# An antibody Fv against a bacterial transporter

Our target is a bacterial transporter, or possibly one domain of it: MQEQPNNPLHGVKLADILDTLVNHYGWDELGDRIKINCFNSNPTIKSSLKFLRRTPWAREKVERLYLKTIKK

We start from this antibody Fv: VH: EVQLVQSGAEVKEPGSSVKVSCKASGGSFSSYSISWVRQAPGQGLEWMGVIFPKNGLINYAQKFQGRVTITADESTTTVYMELSSLRSDDTALYYCAREDNSYALKSRSARYSDPWGQGTLVTVSS VL: AIRMTQSPSSLSASVGDRVTITCRASQSINKYLNWYQQKPGKAPKVLIYGASNLQSGVPSRFSGSGSGTDFTLTISRLQPEDFATYYCQQYRGGTRSFGGGTKVEIK

A model of the two together, with the target as the first chain:
């Protein structure tokens, strides 16, 4: 048994992550916290998922914020 | 049109628990967050916690951490607040209040609490 | 936790007066602040959201300003129906907190 961390997002869909963040923060605060165009210019779940699936650095920021958000 | 209807007034003994219900009607239950706010007689508003029913995410005010439990039942569109280890200074009017979290194409900063429930008076006898 | 300090706690004013109420946040809350009005026996009612946006149906004599830590609610020409208690509320992130309230009373 090693110190290899489990992926805390195992089994969690990106769509569910984004939906959680949008419900928690709203688009305005989400766009302030993560400065990407799809959150600040006519944001939708669909357009944001498309961008995030193709953009690893943005997806990583979203996933990191999600982990921070669900942590107490 | 969203309405929040709360359970009726309660009188409790010190050391007991109370569970107040808040039934939401209208709109999509999963697109709301529900806050609990109390107000002691002659005092200000005190936020207790919020639940986001879609994913069950909950945040509690630090003051109530450990004594308050907020839950949701999606099938009945009802949110519950349970406060344990009651004391006389828990005597207050307890409100639930909704924030509309549906994909915010209206005002980008609109996280307003509207509507509010009618309030549930909880009296803790001394 | 973000603490909201509201002042004054009460004030006396006459119809027609300009009334100013302030809130200070213990840390920056950007513009994520609401103002509520509460009359005796009633649930609070939102007046201003996002620091400066007037809620539908609220008279234009109410205005909000500020960002960061310092916020102001102004009633430009106080009316008889404006005698009430006013609360600010921060909503940055996943928590909320209210200011202590300002009771506006008739002089």
């Amino acid at each position: 048994m090693q110190e290899q961390p489990n992926n805390p997002l195992h089994g969690v869909k990106l769509a569910d992550i984004l939906d959680t963040l949008v419900n928690h923060y709203g688009w305005d605060e989400l766009g302030d916290r993560i400065k990407i165009n799809c959150f600040n210019s006519n944001p939708t779940i669909k357009s944001s998922l498309k961008f995030l699936r193709r953009t690893p650095w943005a997806r990583e920021k979203v996933e990191r914020l999600y982990l921070k958000t669900i942590k107490k | 049109e969203v309405q929040l209807v709360q359970s009726g007034a309660e009188v409790k003994e010190p050391g007991s628990s109370v569970k107040v219900s808040c039934k939401a009607s209208g709109g999509s239950f999963s697109s709301y967050s529900i806050s609990w706010v109390r107000q002691a007689p002659g005092q200000g508003l005190e936020w207790m916690g919020v639940i986001f029913p879609k994913n069950g995410l909950i945040n509690y005010a630090q003051k109530f951490q450990g004594r308050v439990t907020i839950t949701a039942d999606e099938s009945t569109t009802t949110v519950y607040m349970e406060l344990s280890s009651l004391r006389s200074d828990d005597t207050a009017l307890y409100y639930c209040a909704r924030e509309d979290n549906s994909y915010a194409l209206k005002s980008r900063s609109a996280r307003y609490s509207d509507p509010w429930g009618q309030g549930t008076l909880v009296t803790v006898s001394s | 936790a973000i603490r909201m300090t509201q002042s004054p706690s009460s004030l006396s004013a006459s119809v027609g007066d300009r009334v100013t109420i302030t809130c200070r946040a213990s840390q920056s809350i950007n513009k994520y602040l609401n103002w509520y009005q509460q009359k005796p026996g009633k649930a609070p009612k939102v007046l201003i959201y996002g620091a400066s946006n007037l809620q539908s149906g609220v008279p234009s004599r109410f205005s909000g300003s500020g960002s960061g830590t310092d916020f102001t609610l102004t009633i430009s020409r106080l009316q008889p129906e404006d005698f009430a208690t006013y609360y600010c509320q921060q909503y940055r992130g996943g928590t909320r907190s209210f200011g202590g309230g300002t009771k506006v009373e008739i002089k």

The site is a largely helical stretch of the target from Asp16 to Arg33, joined by Thr69 and Ile70 and the loop residues Asn42 and Lys72. It is rich in acids, including Asp19, Asp28, Glu29 and Asp32, and between them runs a segment made of Asn23, His24, Tyr25, Gly26 and Trp27.

I label antibody residues HC or LC for the heavy or light chain, numbered sequentially along each; unlabelled residues belong to the target. Every structure and outcome here comes from computation, not from experiment. Each variant is compared with the best so far, which I call the working design.

## Around His24

We begin with HC N59Y in CDR-H2, where the asparagine only grazes His24. This mutation is predicted to leave us with an equivalent binder. The tyrosine lies against His24 and hydrogen bonds to the Thr69 backbone, but HC Asn101 loses its bond to the Asn23 backbone, so gain and loss may cancel.

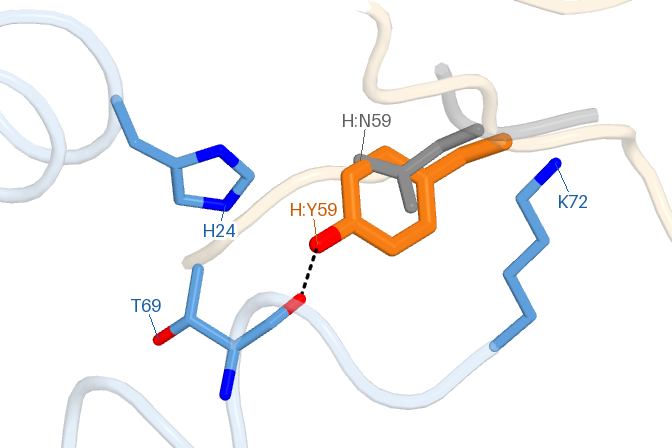
HC N59Y near the target's His24, Thr69 and Lys72, with the old side chain gray, the new one orange and target residues blue. Dashes in these pictures mark polar contacts in a single prediction; only those that persist from model to model count as bonds in the text.

Next is LC G94L, at a CDR-L3 glycine that also just brushes His24. Binding is expected to fall sharply, and the model cannot settle on a reliable pose. My inference is that the loop needs either glycine's small size or its backbone freedom.

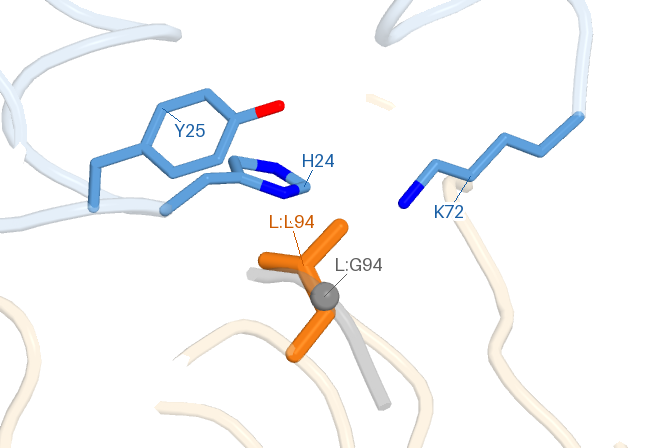
LC G94L with the target's His24, Tyr25 and Lys72.

In CDR-H3, HC R111E replaces an arginine that hydrogen bonds to the backbone of Asn23 and His24 and rests on Tyr25. The complex is likely far looser, again with no dependable pose. Glutamate cannot donate those bonds, and it probably suffers from bringing negative charge toward backbone carbonyls on an already acidic surface.

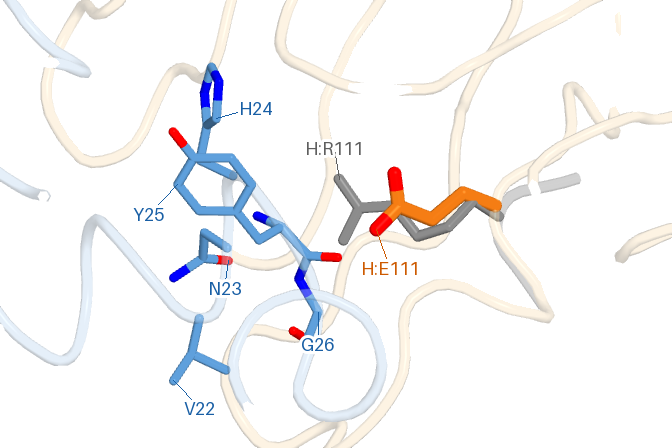
HC R111E laid onto the earlier pose, beside target residues Val22 through Gly26.

## CDR-H2 and the neighbouring loops

Now we combine HC K54Y, HC L57N, HC R111W and LC R92W. HC Lys54 forms a salt bridge with Asp19, HC Leu57 sits against His24 and Ile70, HC Arg111 holds the segment we just saw, and LC Arg92 lies near the like-charged Arg33. I read the prediction as a large loss for binding. No trustworthy pose emerges. Losing a salt bridge and fitting in two tryptophans are both plausible costs, but we cannot separate them.

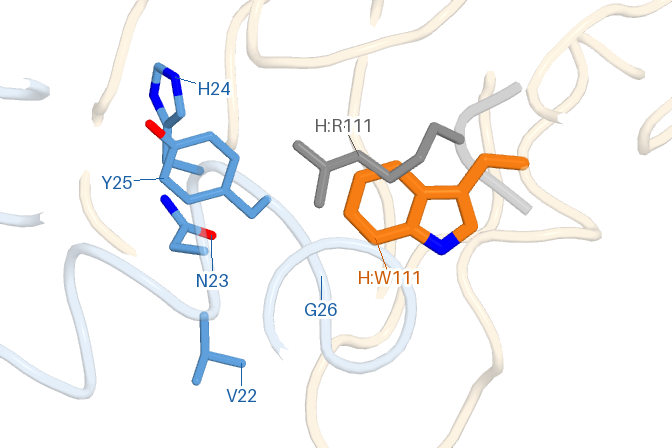
HC R111W, one of this variant's mutations, with target residues Val22 through Gly26.

HC L57T on its own shortens the leucine that touches His24 and Ile70. The predicted effect on binding is neutral. Threonine makes no lasting contact, HC Asn55 stops packing against Thr20, and HC Asn101 lets go of Asn23. These contacts apparently contribute little, and we keep the leucine.

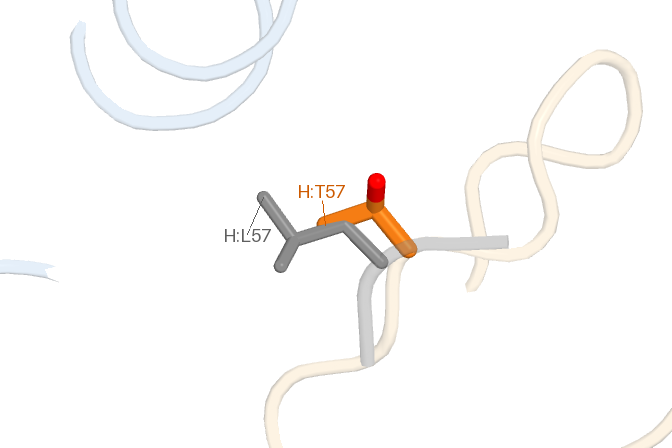
HC L57T, with the old binder laid onto the new pose and no target residue close enough to draw.

The next variant carries HC F52Y, HC L57D, HC A104Q and LC G94Y. HC Phe52 lies over Asn23 and His24, HC Leu57 meets His24 and Ile70, and HC Ala104 and LC Gly94 skim Trp27 and His24, respectively. Its interface is likely much worse than the working design's, and no pose can be assigned with confidence. Given the leucine result at LC 94, I suspect the tyrosine there, though any of the four could contribute.

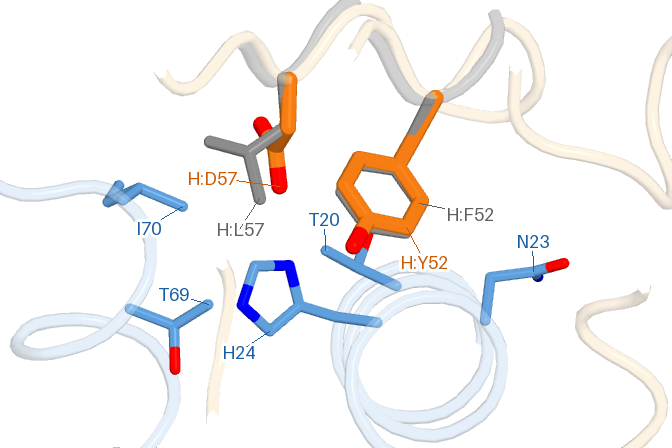
HC L57D and HC F52Y laid onto the earlier pose, with the target's Thr20, Asn23, His24, Thr69 and Ile70.

## Facing Asp28, Glu29 and Arg33

Consider HC S31T, HC R108V, LC R92A and LC G93N together. HC Ser31 scarcely reaches Asn23, HC Arg108 forms a salt bridge with Asp28, LC Arg92 is near Arg33, and the LC Gly93 backbone bonds to Glu29. These mutations make a poorer predicted binder.

LC Asn93 keeps that backbone bond and adds bonds to His24 and Arg33, and three new hydrogen bonds appear from the heavy chain. However, the Asp28 salt bridge is gone, as are contacts with Ile70 and Asn23. The extra hydrogen bonds apparently do not cover the losses, although no single mutation can be blamed.

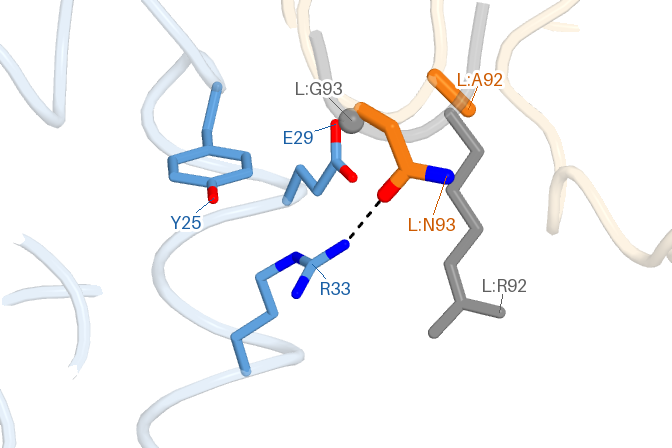
LC G93N and LC R92A with the target's Tyr25, Glu29 and Arg33.

LC G93R changes only that glycine, whose backbone bonds to Glu29. Binding is expected to decrease. The bond survives, but the new arginine takes over from LC Arg92 as the like-charged neighbour of Arg33. Repulsion may play a part, as may the loss of glycine's flexibility.

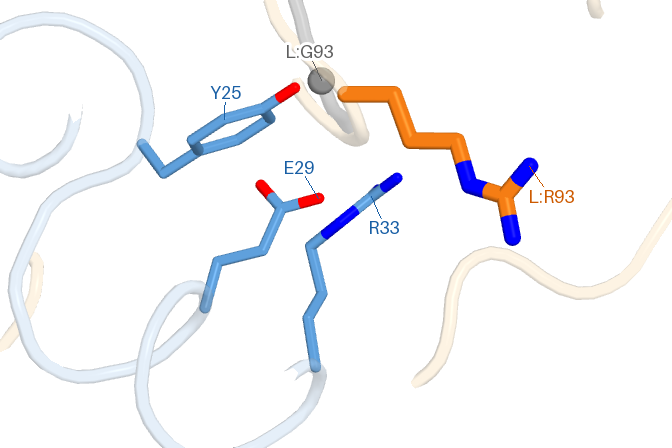
LC G93R with the target's Tyr25, Glu29 and Arg33.

With HC N101Y, we replace a CDR-H3 asparagine that touches Asn23 and bonds to its backbone. The complex is likely no tighter or looser. The tyrosine finds no steady partner, while HC Arg111 trades its bond to Asn23 for a salt bridge with Glu29. The asparagine therefore seems dispensable, though it stays in the working design.

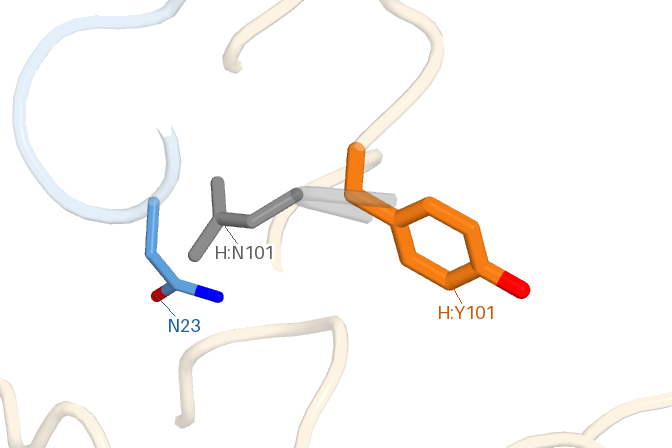
HC N101Y beside the target's Asn23.

LC Y32Q removes a CDR-L1 tyrosine that lies against Glu29 and hydrogen bonds to Asp32. As I see the prediction, this is a loss for binding. Glutamine hardly reaches Asp28 or Glu29, and HC Arg111 slips off Tyr25. Even a new salt bridge from LC Arg92 to Glu29 does not compensate, which suggests that the ring and its hydroxyl suit this acidic patch better than a flexible amide.

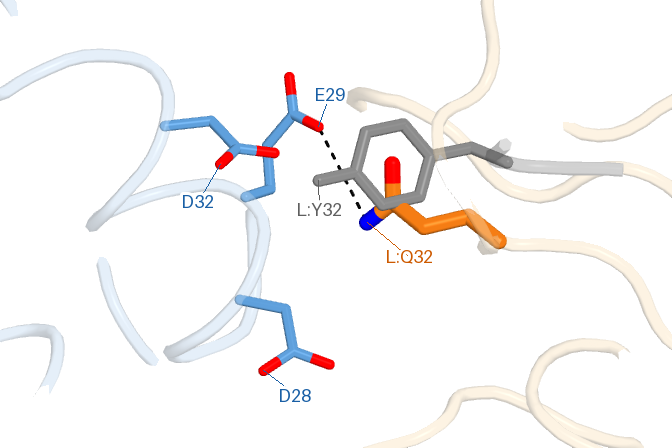
LC Y32Q with the target's Asp28, Glu29 and Asp32.

## CDR-H3 and the Tyr25 region

Here we take HC E99I, HC N101E, HC R111L and LC K31R. HC Glu99 and LC Lys31 have no lasting target contact, HC Asn101 touches Asn23, and HC Arg111 engages Asn23, His24 and Tyr25. The predicted effect is strongly positive, and this becomes the working design.

The pose shifts. HC Leu111 settles on Tyr25 and Gly26, and LC Arg31 forms a salt bridge with Asp32. HC Glu101 only grazes Val22, and HC Ile99 has no steady target contact. Elsewhere, HC Phe52 moves from His24 toward Asp19, HC Lys54 gains a salt bridge with Asp16, and LC Tyr32 extends over Asp28.

A nonpolar side chain plausibly suits the tyrosine ring and the exposed backbone at Gly26, while the new salt bridges complement acids at both ends of the site. Still, the credit belongs to the four mutations as a set.

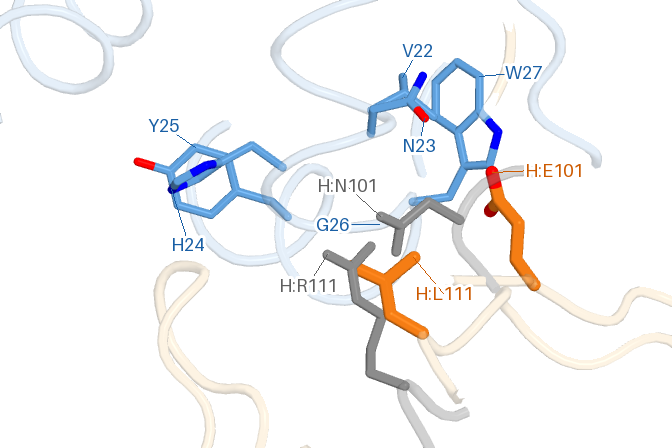
HC R111L and HC N101E with target residues Val22 through Trp27.

On this background we try HC Y103F, HC L111N, LC Y32F and LC G93A. HC Tyr103 now has no steady contact, HC Leu111 covers Tyr25 and Gly26, LC Tyr32 lies over Asp28 and Glu29 and bonds to Asp32, and the LC Gly93 backbone bonds to His24 and Glu29. The interface is likely far worse, with no reliable pose. A polar residue at HC 111, a missing hydroxyl at LC 32 and a stiffer CDR-L3 are all possible causes.

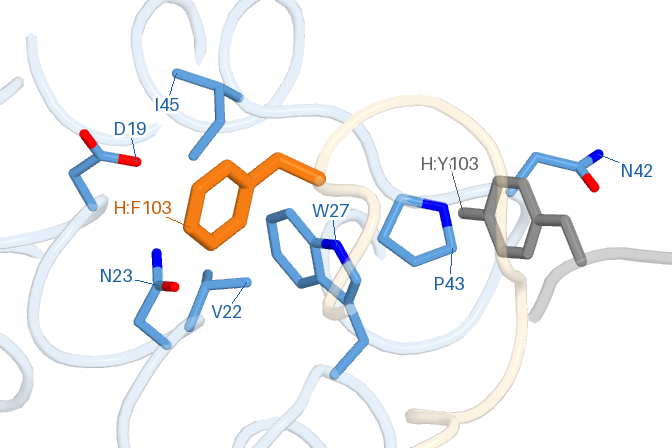
HC Y103F laid onto the earlier pose, with target residues including Asp19, Val22, Trp27 and Ile45.

## The CDR-L3 loop

We return to LC G94L in the shifted pose, where the glycine lightly touches His24 and Glu29. The mutation makes a much poorer predicted binder, and the model finds no convincing placement. The same result in two backgrounds suggests that a residue can matter greatly while hardly contacting the target.

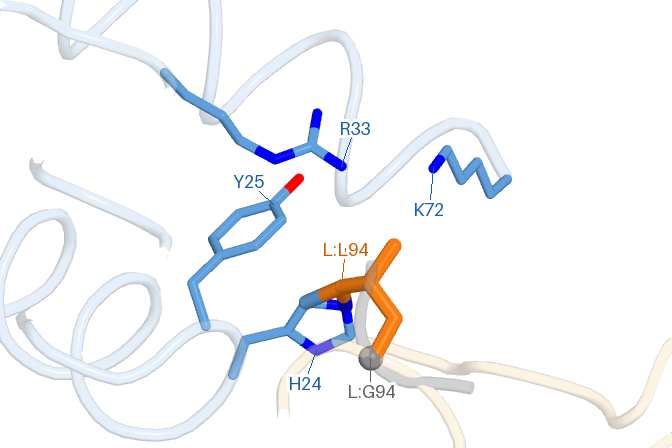
LC G94L in the new background, with the target's His24, Tyr25, Arg33 and Lys72.

LC R92N removes the positive charge that sits near Arg33. Binding is expected to drop steeply, and the pose becomes uncertain. The contacts do not explain this, since the arginine's only evident interaction looks unfavorable.

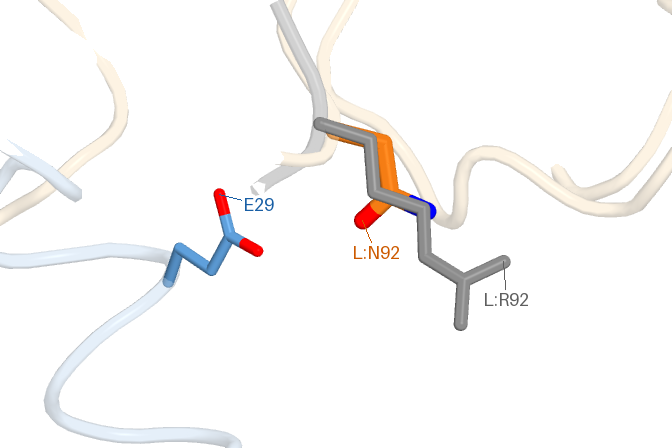
LC R92N laid onto the earlier pose, near the target's Glu29.

## The outer part of CDR-H3

HC K106G strips the side chain from a lysine with no steady target contact. The complex is likely tighter, and we carry this mutation forward. The glycine just brushes Asn42, while HC Glu101 gains a hydrogen bond to Trp27. I infer that a smaller, more flexible residue lets the loop settle so that its other residues fit better.

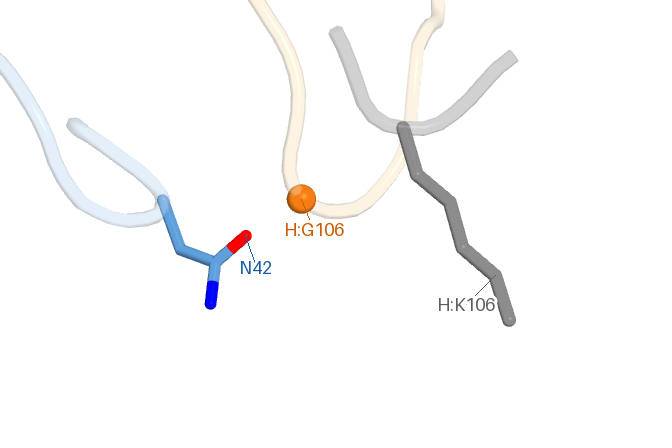
HC K106G beside the target's Asn42.

## Across both chains

Now take HC F29N, HC L57I, HC L111R and LC Y32F. HC Phe29 makes no lasting target contact, HC Leu57 touches Ile70, HC Leu111 rests on Tyr25 and Gly26, and LC Tyr32 engages Asp28, Glu29 and Asp32. I take the prediction as a heavy loss for binding, with no credible pose. The original arginine may no longer fit the shifted interface, or losing HC Phe29 may unsettle CDR-H1, but this variant isolates neither.

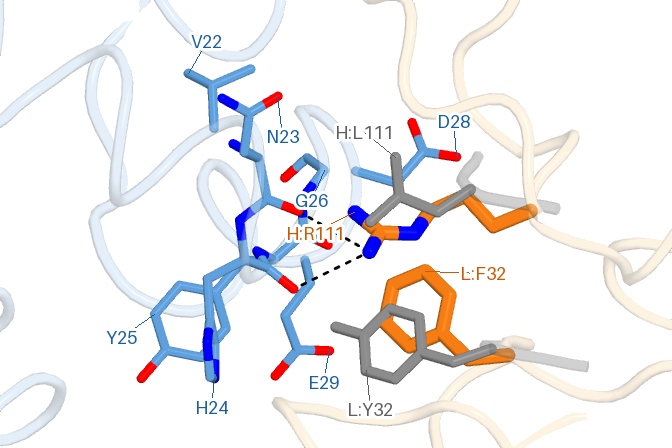
HC L111R and LC Y32F with target residues Val22 through Gly26, Asp28 and Glu29.

Another combination is HC Y32R, HC K54Y, LC R31I and LC Y32F. HC Tyr32 grazes Asn23, HC Lys54 forms salt bridges with Asp16 and Asp19, and LC Arg31 and LC Tyr32 both bond to Asp32. The predicted effect is strongly negative.

HC Arg32 still only grazes Asn23, and HC Tyr54 packs against and hydrogen bonds to Asp16 in place of two salt bridges. LC Phe32 keeps its packing on Asp28 and Glu29, but neither it nor LC Ile31 can bond to Asp32. HC Arg108 also loses its salt bridge to Asp32, and HC Glu101 its bond to Trp27. The likeliest reading is that the acids at both ends have lost their partners.

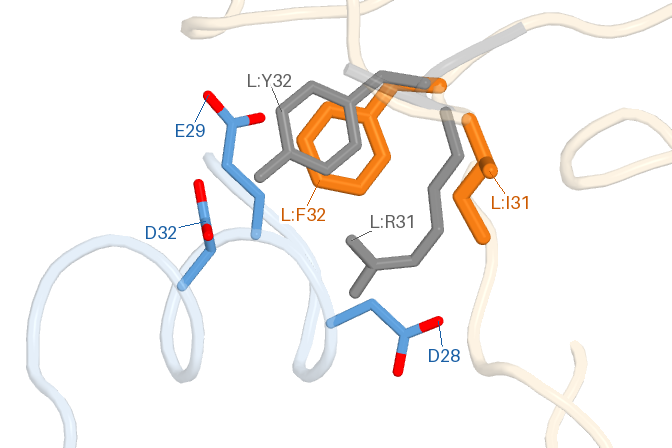
LC Y32F and LC R31I with the target's Asp28, Glu29 and Asp32.

## What this target wants

The best design carries HC E99I, HC N101E, HC K106G, HC R111L and LC K31R. It is predicted to bind far better than the start, with a confidently modelled interface.

Its sequence is: VH: EVQLVQSGAEVKEPGSSVKVSCKASGGSFSSYSISWVRQAPGQGLEWMGVIFPKNGLINYAQKFQGRVTITADESTTTVYMELSSLRSDDTALYYCARIDESYALGSRSALYSDPWGQGTLVTVSS VL: AIRMTQSPSSLSASVGDRVTITCRASQSINRYLNWYQQKPGKAPKVLIYGASNLQSGVPSRFSGSGSGTDFTLTISRLQPEDFATYYCQQYRGGTRSFGGGTKVEIK

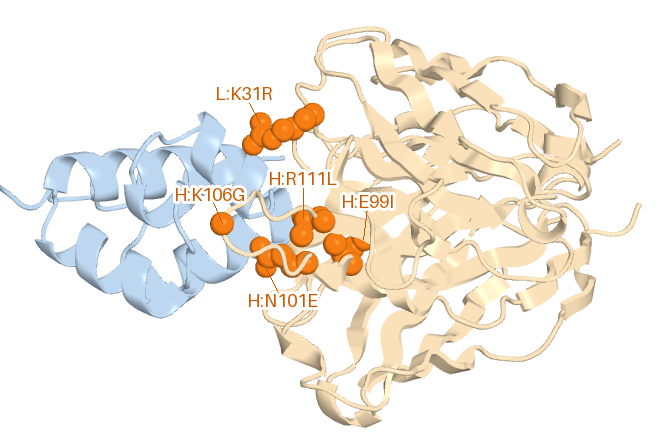
The whole final complex, with the target pale blue, the binder pale orange and side chains that differ from the start as orange spheres.

The predictions favor positive side chains facing the acids at both ends: HC Lys54 for Asp16 and Asp19, and HC Arg108 and LC Arg31 for Asp32. Beside Asp32 they favor tyrosine at LC 32, which covers Asp28 and Glu29 and offers a hydroxyl, while LC Tyr91 also bonds to Asp28.

In the middle, the favored design puts a nonpolar leucine at HC 111 over Tyr25 and Gly26, with HC Glu101 and HC Ser109 against Trp27 and glycine at HC 106. HC Phe52 lies across Asp19, Thr20 and Asn23, and HC Asn55 bonds to Thr20. HC 57 and HC 59 appear more tolerant, at least in the starting pose.

In CDR-L3, the predictions favor keeping both glycines, LC 93 and LC 94, and also LC Arg92 despite its like-charged neighbour. They argue against bulk in that glycine pair, an acid at HC 111, glutamine at LC 32, and combinations that strip the target's aspartates of their partners.